Designing an antibody Fv against the glucitol operon repressor

The target is the glucitol operon repressor of Mycolicibacterium smegmatis: MDALVGPVAETAIASFRVDATYVGVHGIDPDAGLTSPNIAEAHTNRALIAIGAKLVVLADHTKYGEIGTNVFADLRQVDTLITDDRLADADRATLAGLVGTVMTAEVTTQP

The starting Fv, numbered sequentially along each chain: VH: QVQLVESGGGLVQPGRSLRLSCAASGFTFSNYRMHWVRQVPGKGLEWVSGIQTDSDNTVYADFVKGRFTIARDNAKNSLFLQMNSLRAEDTALYYCAKDGPASTGRRGVMDVWGQGTTVTVSS VL: AIQMTQSPSSLSASVGDRVTITCRTSQTISYYLNWYQQKPGKAPKLLIYDADKLESGVPSRFSGSGYGTDFTLTISSLQPEDFATYFCQQFYGEPLAFGQGTKVEIK

Predicted structure:
């Protein structure tokens, strides 16, 4: 999520975030959970999740099965996972049993 | 106290339809994934269907796909199962069940069940 | 779908006996397995979640263990109220599934 748009887009994101915590992850794994290789990032994420807001995780298909050194959440704490359309059907079925909702976004690769 | 109360069961002929209801009380219904589980005479428990906190995310066991529809009305704290094209093998006691809280990692753990409602499909 | 097989299908035991029930799965489910107790005429009751965690209010004579494909429910000293049917249930992936059940009867 590196591209930013003007104040209107930021206002819309902030309004939506009142109801939810958005977390990007380095790894999402059915056994290890949500992980990060960065201790400070993991600590921050645990604190954000602990406030009780709905948890929305952003992780493309390349993050499935990746395991960082720092576990910060169980997948069953995830209310919505936003992923791309390249996630394998078997992996999607596994995640759908553990998270609340799996949502797919189309991956756009052309400039 | 947390309660789930099923209703709508009965005796029906094969090929007919029936709609089950589950009234929930004592918890914030809209925050929990809900399930239908049945118990067929001579068999154990069979998971039938689940629905996420919003009504658009549903999943079904293969043996009911295309025939059963799960739905919820969060404003009325109610869960439903529309059962079409009923067969003799659908004869069972149907339970409504809720997951534990997602915030404590209890999604997928059915911590409260109703008493069930009986569906008998027979000529 | 993930297949769930409990062993034995039924057993007879005396009060005070140690009882062991197994649940095997057709593929790994990590630790995503629950155990339920059901008495005649009653709804199932959660006993163990996440393979080895005891649900609140469940007596400590119940315990669970296992990981991957092989899981065990143990009752360390069987009591009269423990004569029931026990079910394992996986929630590793959709569709969810239960084992066929193990009936524990008085000898």
């Amino acid at each position: 999520m590196d591209a930013l748009v003007g104040p209107v887009a930021e206002t819309a994101i902030a309004s939506f975030r009142v109801d939810a915590t958005y977390v990007g992850v380095h790894g999402i794994d059915p056994d290890a959970g949500l992980t990060s290789p960065n201790i400070a990032e993991a600590h921050t994420n645990r604190a954000l999740i602990a406030i009780g807001a709905k948890l929305v995780v952003l992780a493309d298909h390349t993050k499935y099965g990746e395991i960082g050194t720092n576990v910060f959440a169980d997948l069953r704490q995830v209310d919505t996972l936003i992923t791309d359309d390249r996630l394998a059907d078997a992996d999607r079925a596994t995640l759908a049993g553990l998270v609340g909702t799996v949502m797919t976004a189309e991956v756009t690769t052309q400039p | 106290q947390v309660q789930l109360v099923e209703s709508g069961g009965g005796l029906v002929q094969p090929g007919r339809s029936l709609r089950l209801s589950c009234a929930a009380s004592g918890f914030t219904f809209s925050n929990y994934r809900m399930h239908w589980v049945r118990q067929v005479p001579g068999k154990g428990l069979e998971w039938v269907s689940g629905i996420q906190t919003d009504s658009d995310n549903t999943v079904y066991a293969d043996f009911v796909k295309g025939r059963f529809t799960i739905a919820r009305d969060n404003a009325k704290n109610s869960l439903f199962l529309q059962m079409n094209s009923l067969r003799a093998e659908d004869t069972a006691l149907y339970y409504c069940a809720k997951d534990g809280p997602a915030s404590t990692g209890r999604r997928g753990v059915m911590d409260v069940w109703g008493q069930g409602t009986t569906v008998t499909v027979s000529s | 779908a993930i297949q769930m097989t409990q062993s034995p299908s039924s057993l007879s035991a005396s009060v005070g006996d140690r009882v062991t029930i197994t649940c095997r799965t057709s593929q790994t489910i990590s630790y995503y397995l629950n155990w339920y107790q059901q008495k005649p005429g009653k709804a199932p009751k959660l006993l163990i979640y996440d393979a080895d965690k005891l649900e609140s209010g469940v007596p400590s004579r119940f315990s669970g263990s296992g990981y991957g494909t092989d899981f065990t429910l143990t009752i360390s000293s069987l009591q009269p109220e423990d004569f029931a049917t026990y079910f394992c249930q996986q929630f590793y992936g959709e569709p969810l599934a239960f084992g066929q059940g193990t009936k524990v009867e008085i000898k």

All structures and binding effects here are computed predictions, not experimental findings.

Q: In trial 1, is VH A102→F with VH G105→Y worth synthesizing for tighter binding?

A: No, it is predicted to bind worse. Both mutations add aromatic bulk to CDR-H3, but neither this variant nor the starting Fv docks reliably, so contacts cannot explain the loss.

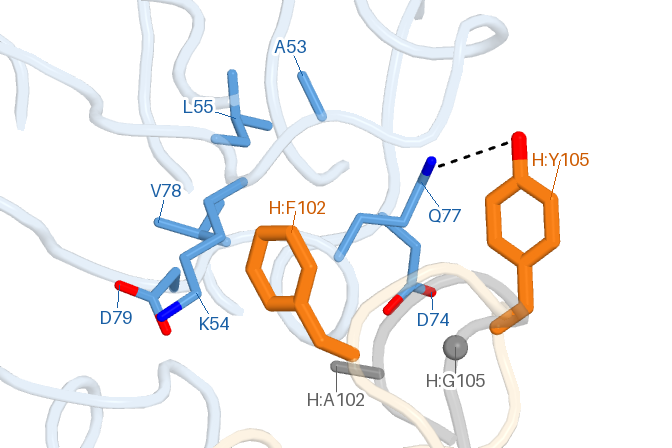
VH A102→F and G105→Y with target K54, Q77 and D79; old side chains are gray, new ones orange and target residues blue. The close-ups each come from a single predicted structure, whose polar contacts are dashed; the text goes by what most predictions agree on, which may be fewer bonds.

Q: For trial 2, state whether VH Q52→W with VH G105→E is favourable or unfavourable.

A: Unfavourable, as modelled. A large ring in CDR-H2 and an acid in CDR-H3 leave the binding mode unresolved.

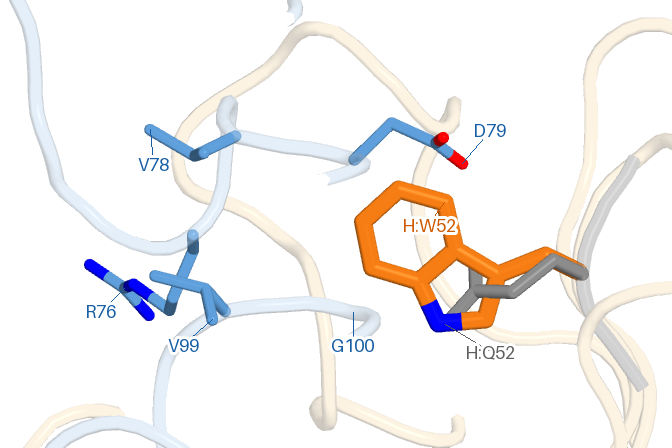
VH Q52→W with target V99 and G100, the old binder overlaid on the new pose.

Q: For trial 3, indicate whether VH A102→Q with VH S103→Q raises, lowers or preserves binding.

A: It lowers predicted binding. Two small CDR-H3 residues become longer amides, with no dependable contacts to interpret.

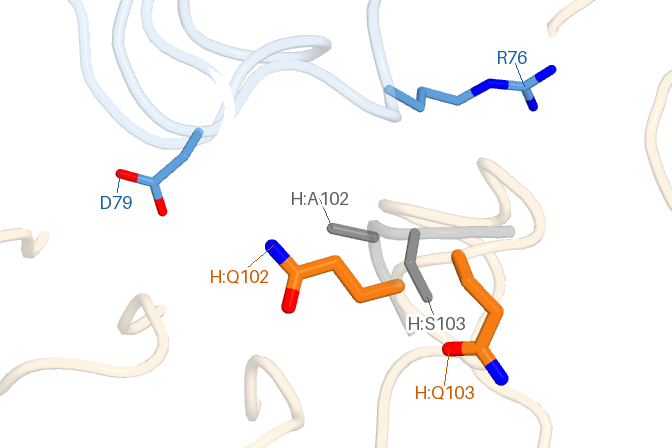
VH A102→Q and S103→Q with target R76 and D79.

Q: Is trial 4, VH R107→Y with VL Y32→G, worth making?

A: No, weaker binding is expected. CDR-H3 loses a positive charge and CDR-L1 a ring, while the Fv's placement stays uncertain.

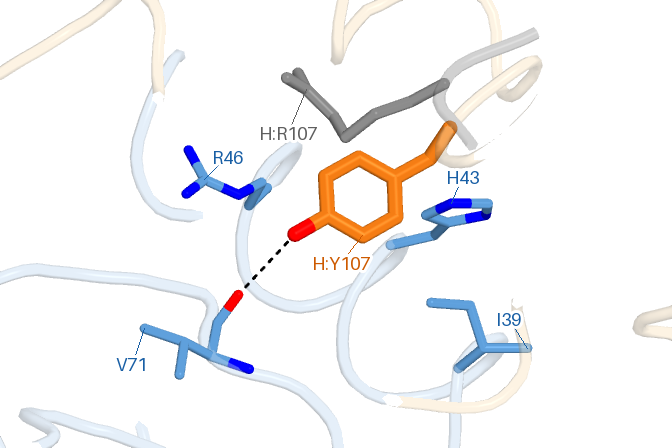
VH R107→Y with target I39, H43 and R46, the old binder overlaid on the new pose.

Q: Is trial 5, VH R33→Y with VL Y32→W, favourable or unfavourable?

A: The prediction is unfavourable. New aromatics in CDR-H1 and CDR-L1 yield no trustworthy complex to show why.

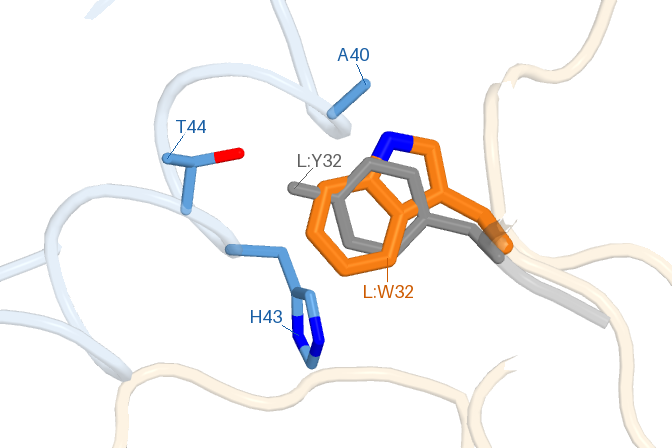
VL Y32→W with target A40, H43 and T44, the old binder overlaid on the new pose.

Q: Does trial 6, VL D50→W with VL E94→M, raise, lower or preserve binding?

A: It lowers computed binding. Hydrophobic residues replace acids in CDR-L2 and CDR-L3, and docking remains ambiguous.

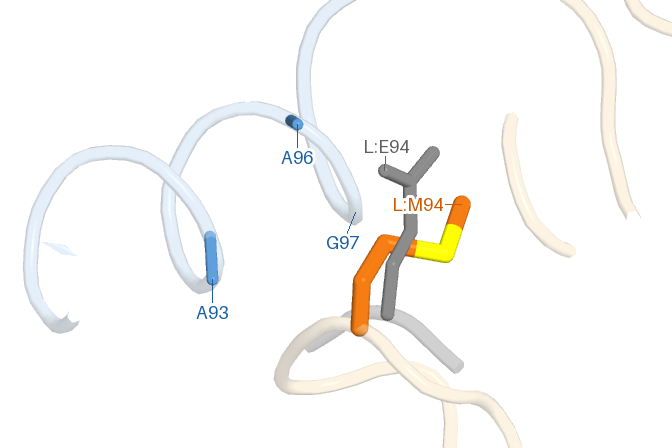
VL E94→M with target A93, A96 and G97.

Q: Trial 7 combines VH Q52→E, S103→Y and R107→T with VL S30→R. Is it worth synthesizing?

A: No, it is predicted to bind worse. Three loops change without settling the pose, so the cause is unclear. The starting Fv is still the parent sequence.

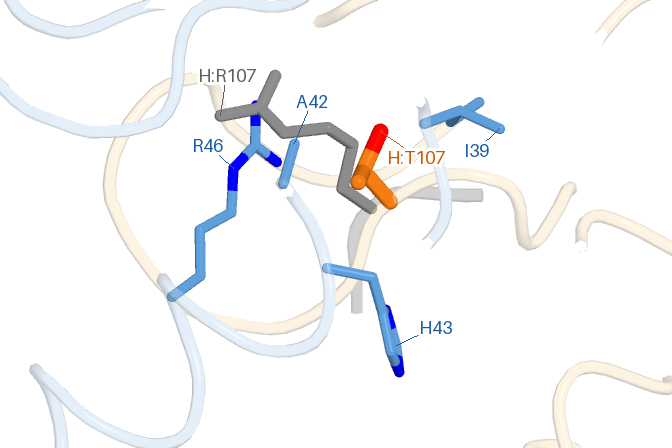
VH R107→T with target I39, H43 and R46, the old binder overlaid on the new pose.

Q: For trial 8, state whether VL S30→Y with VL F91→H is favourable or unfavourable.

A: Strongly favourable, as modelled, and the Fv now adopts a well-defined pose. In CDR-L1, VL Y30 rests against target P30 and D31; in CDR-L3, VL H91 lies against target R76. Tyrosine offers more surface than serine, and histidine may suit a charged neighbour better than phenylalanine does, though neither mutation is tested alone. Both enter the parent sequence.

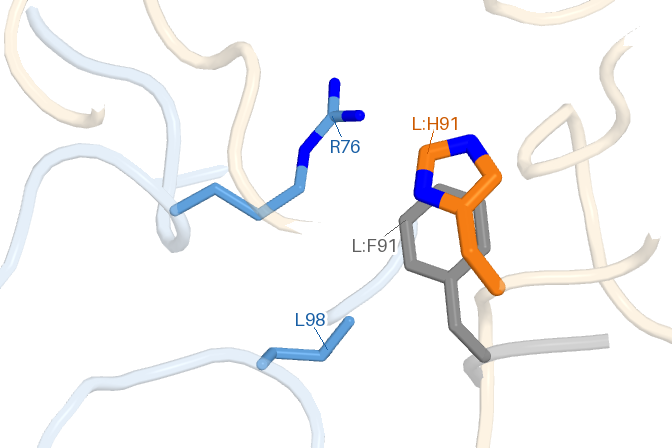
VL F91→H with target R76 and L98.

Q: For trial 9, indicate whether VH T53→S with VL Y31→F raises, lowers or preserves binding.

A: It raises predicted binding. VH position 53, in CDR-H2, has no lasting target contact before or after, and either ring at VL position 31 leans on target D31. The contacts do not explain the gain from shedding a methyl and a hydroxyl. Both mutations carry forward.

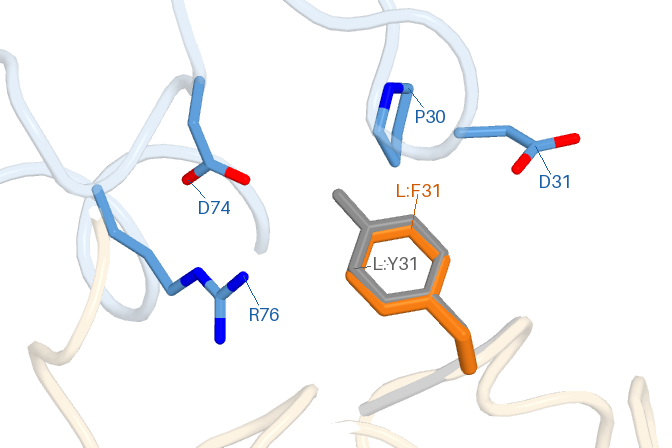
VL Y31→F with target P30, D31, D74 and R76.

Q: Trial 10 combines VH R33→H, T104→R and R107→Q with VL D50→Q. Is it worth making?

A: No, far weaker binding is predicted, and the pose becomes unreliable. In the parent sequence, VH R107 forms a salt bridge with target D79 and hydrogen bonds to the backbone of target R76 and V78, while VL D50 pairs with target R76. Neutral glutamines cannot keep those salt bridges, a plausible cause. VH R33 only grazes target G97 and VH T104 has no regular partner, but their mutations may also contribute.

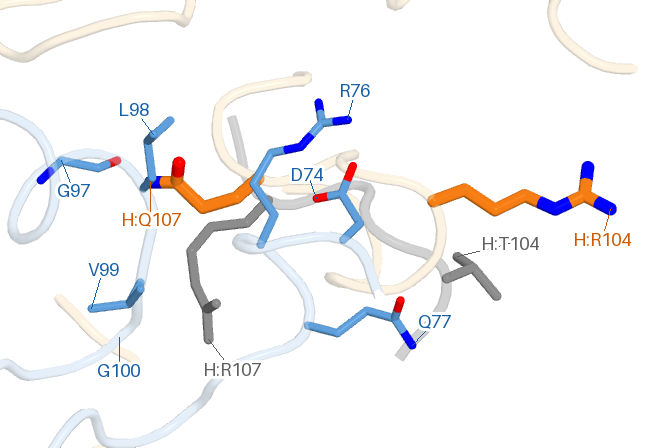
VH R107→Q and T104→R with target R76, Q77 and V99, the variant overlaid on the earlier pose.

Q: Is trial 11, VL F31→R with VL L96→Y, favourable or unfavourable?

A: Strongly unfavourable in the prediction, with no dependable docking. In the parent sequence, VL F31 touches target D31, while VL L96 in CDR-L3 makes no persistent contact. Arginine could suit an acidic neighbour, and a bulkier tyrosine might disturb its loop, but this pair cannot separate the effects.

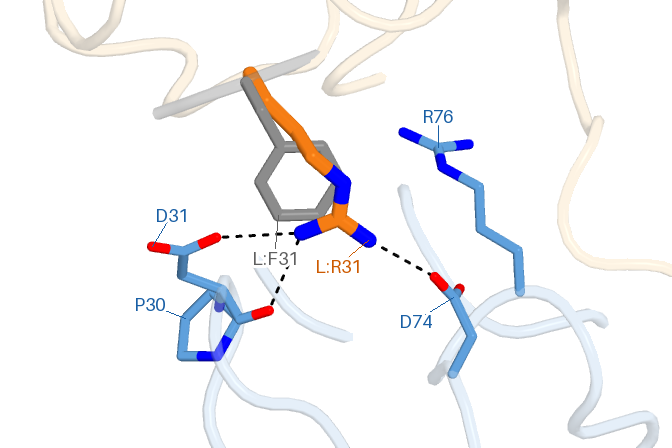
VL F31→R with target P30, D31, D74 and R76.

Q: Trial 12 combines VH Q52→E and N57→T with VL F31→R and P95→R. Does it raise, lower or preserve binding?

A: It raises modelled binding. Where phenylalanine merely touched target D31, VL R31 forms salt bridges with target D31 and D74 and hydrogen bonds to the former's backbone, although it sits near the like charge of target R76. This points toward VL L96→Y as the trouble in trial 11.

In CDR-H2, VH T57 trades asparagine's bond to the target G100 backbone for a hydrogen bond and packing with target T101. VH E52 stays against target G100 but loses the bond to the target V99 backbone. VH R33 now bonds to that backbone, and VH D54 to target T101. VL position 95 remains without a stable partner. All four mutations join the parent sequence, with no single one established as the cause.

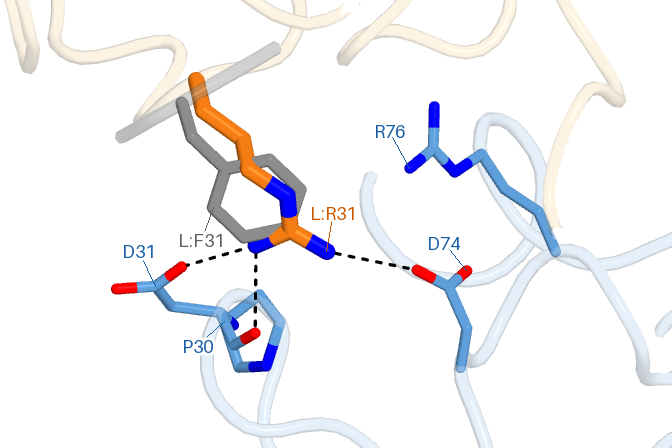
VL F31→R with target P30, D31, D74 and R76.

Q: Is trial 13, VH S103→D with VH D111→E, worth synthesizing?

A: Probably not; predicted binding is about the same. VH position 103 bonds to target Q77 through its own backbone, which may be why aspartate can stand in for serine. Neither acid at VH position 111, also in CDR-H3, engages the target consistently. The parent sequence stays.

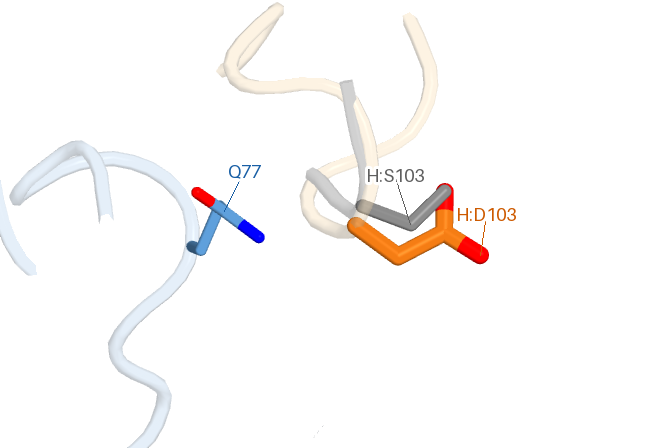
VH S103→D with target Q77.

Q: For trial 14, state whether VH T57→D and A102→H with VL R31→K and E94→L is favourable or unfavourable.

A: Unfavourable, as computed. VL K31 keeps the salt bridge to target D74 but loses arginine's bonds to target D31. VH D57 still hydrogen bonds to target T101 but no longer nestles against it, and the bonds from VH R33 and D54 disappear. These losses may outweigh a new hydrogen bond from VH H102 to target D79. VL L94 touches target A96 just as glutamate does.

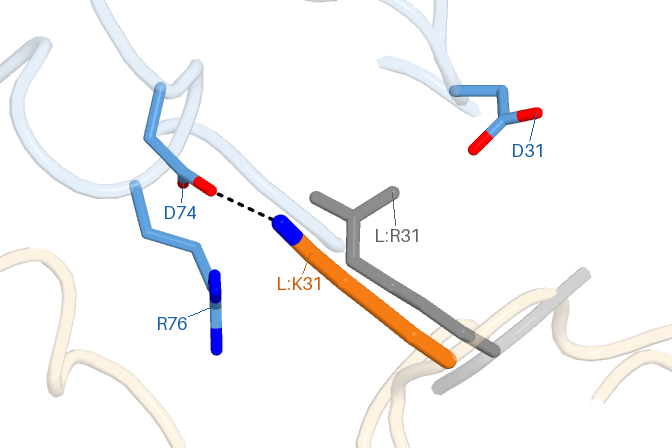
VL R31→K with target D31, D74 and R76.

Q: For trial 15, indicate whether VH G105→A with VL D50→G raises, lowers or preserves binding.

A: It sharply lowers predicted binding and leaves the pose uncertain. Both original residues hold target R76, VH G105 by a backbone hydrogen bond and VL D50 by a salt bridge. Losing the acid removes a counter-charge, as in trial 10, and alanine's methyl may crowd CDR-H3; either could be responsible.

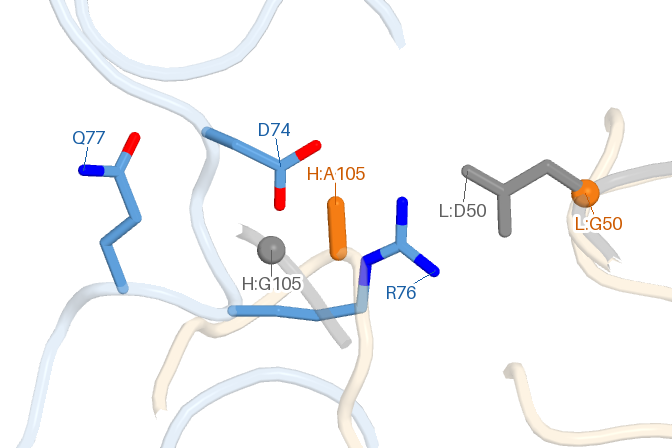
VH G105→A and VL D50→G with target D74, R76 and Q77, the variant overlaid on the earlier pose.

Q: Trial 16 combines VH R107→N with VL R31→N, Y32→D and E94→S. Is it worth making?

A: No, it is expected to bind far worse, and it docks unreliably. Replacing the arginines removes the partners of target D31, D74 and D79. Also gone are VL Y32, which bonds to the target P30 backbone and covers target R76 and L98, and VL E94, which touches target A96. The shorter replacements probably cannot supply the same charge and surface.

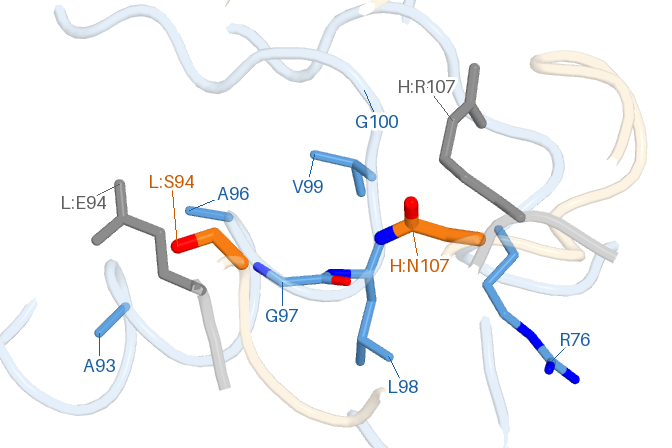
VH R107→N and VL E94→S with target R76, A96 and G100, the variant overlaid on the earlier pose.

Q: Is trial 17, VL R31→K with VL Y32→W, favourable or unfavourable?

A: Strongly unfavourable, as modelled. VL K31 keeps none of arginine's hold on the target. VL W32 lies against target D74, R76 and L98 but lacks tyrosine's bond to the target P30 backbone, and VH R33 loses its bond to target V99. Since lysine reaches target D74 in trial 14, the larger ring may be displacing it here.

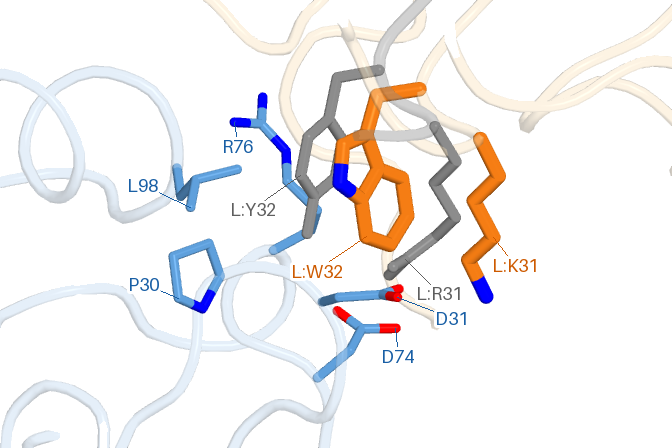
VL Y32→W and R31→K with target P30, D31, D74, R76 and L98.

The best design comes from trial 12 and is predicted to bind far better than the start. It carries VH Q52→E, T53→S and N57→T, and VL S30→Y, Y31→R, F91→H and P95→R.

Its sequence is: VH: QVQLVESGGGLVQPGRSLRLSCAASGFTFSNYRMHWVRQVPGKGLEWVSGIESDSDTTVYADFVKGRFTIARDNAKNSLFLQMNSLRAEDTALYYCAKDGPASTGRRGVMDVWGQGTTVTVSS VL: AIQMTQSPSSLSASVGDRVTITCRTSQTIYRYLNWYQQKPGKAPKLLIYDADKLESGVPSRFSGSGYGTDFTLTISSLQPEDFATYFCQQHYGERLAFGQGTKVEIK

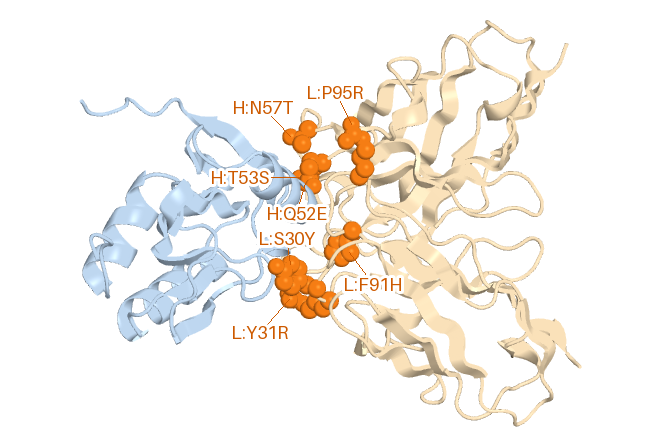
The final complex, with the target pale blue, the binder pale orange and side chains that differ from the start as orange spheres.

The predictions favour a binder that surrounds target R76 and matches the acids nearby. Target R76 is met by an acid at VL 50, a hydrogen-bonding histidine at VL 91, tyrosine at VL 32 and the glycine backbone at VH 105. Arginine at VL 31 pairs with target D31 and D74, and arginine at VH 107 with target D79. Around this centre, tyrosines at VL 30, 67 and 92 cover target P30, D31 and T94. VH R33 bonds to the target V99 backbone, and short polar residues at VH 53, 54 and 57 bond to target K54 and T101.

The predictions disfavour variants that neutralize VH R107 or VL D50, put lysine at VL 31, replace VL Y32, or enlarge VH G105 or VL L96. Each of these cautions is inferred from mutations made in combination.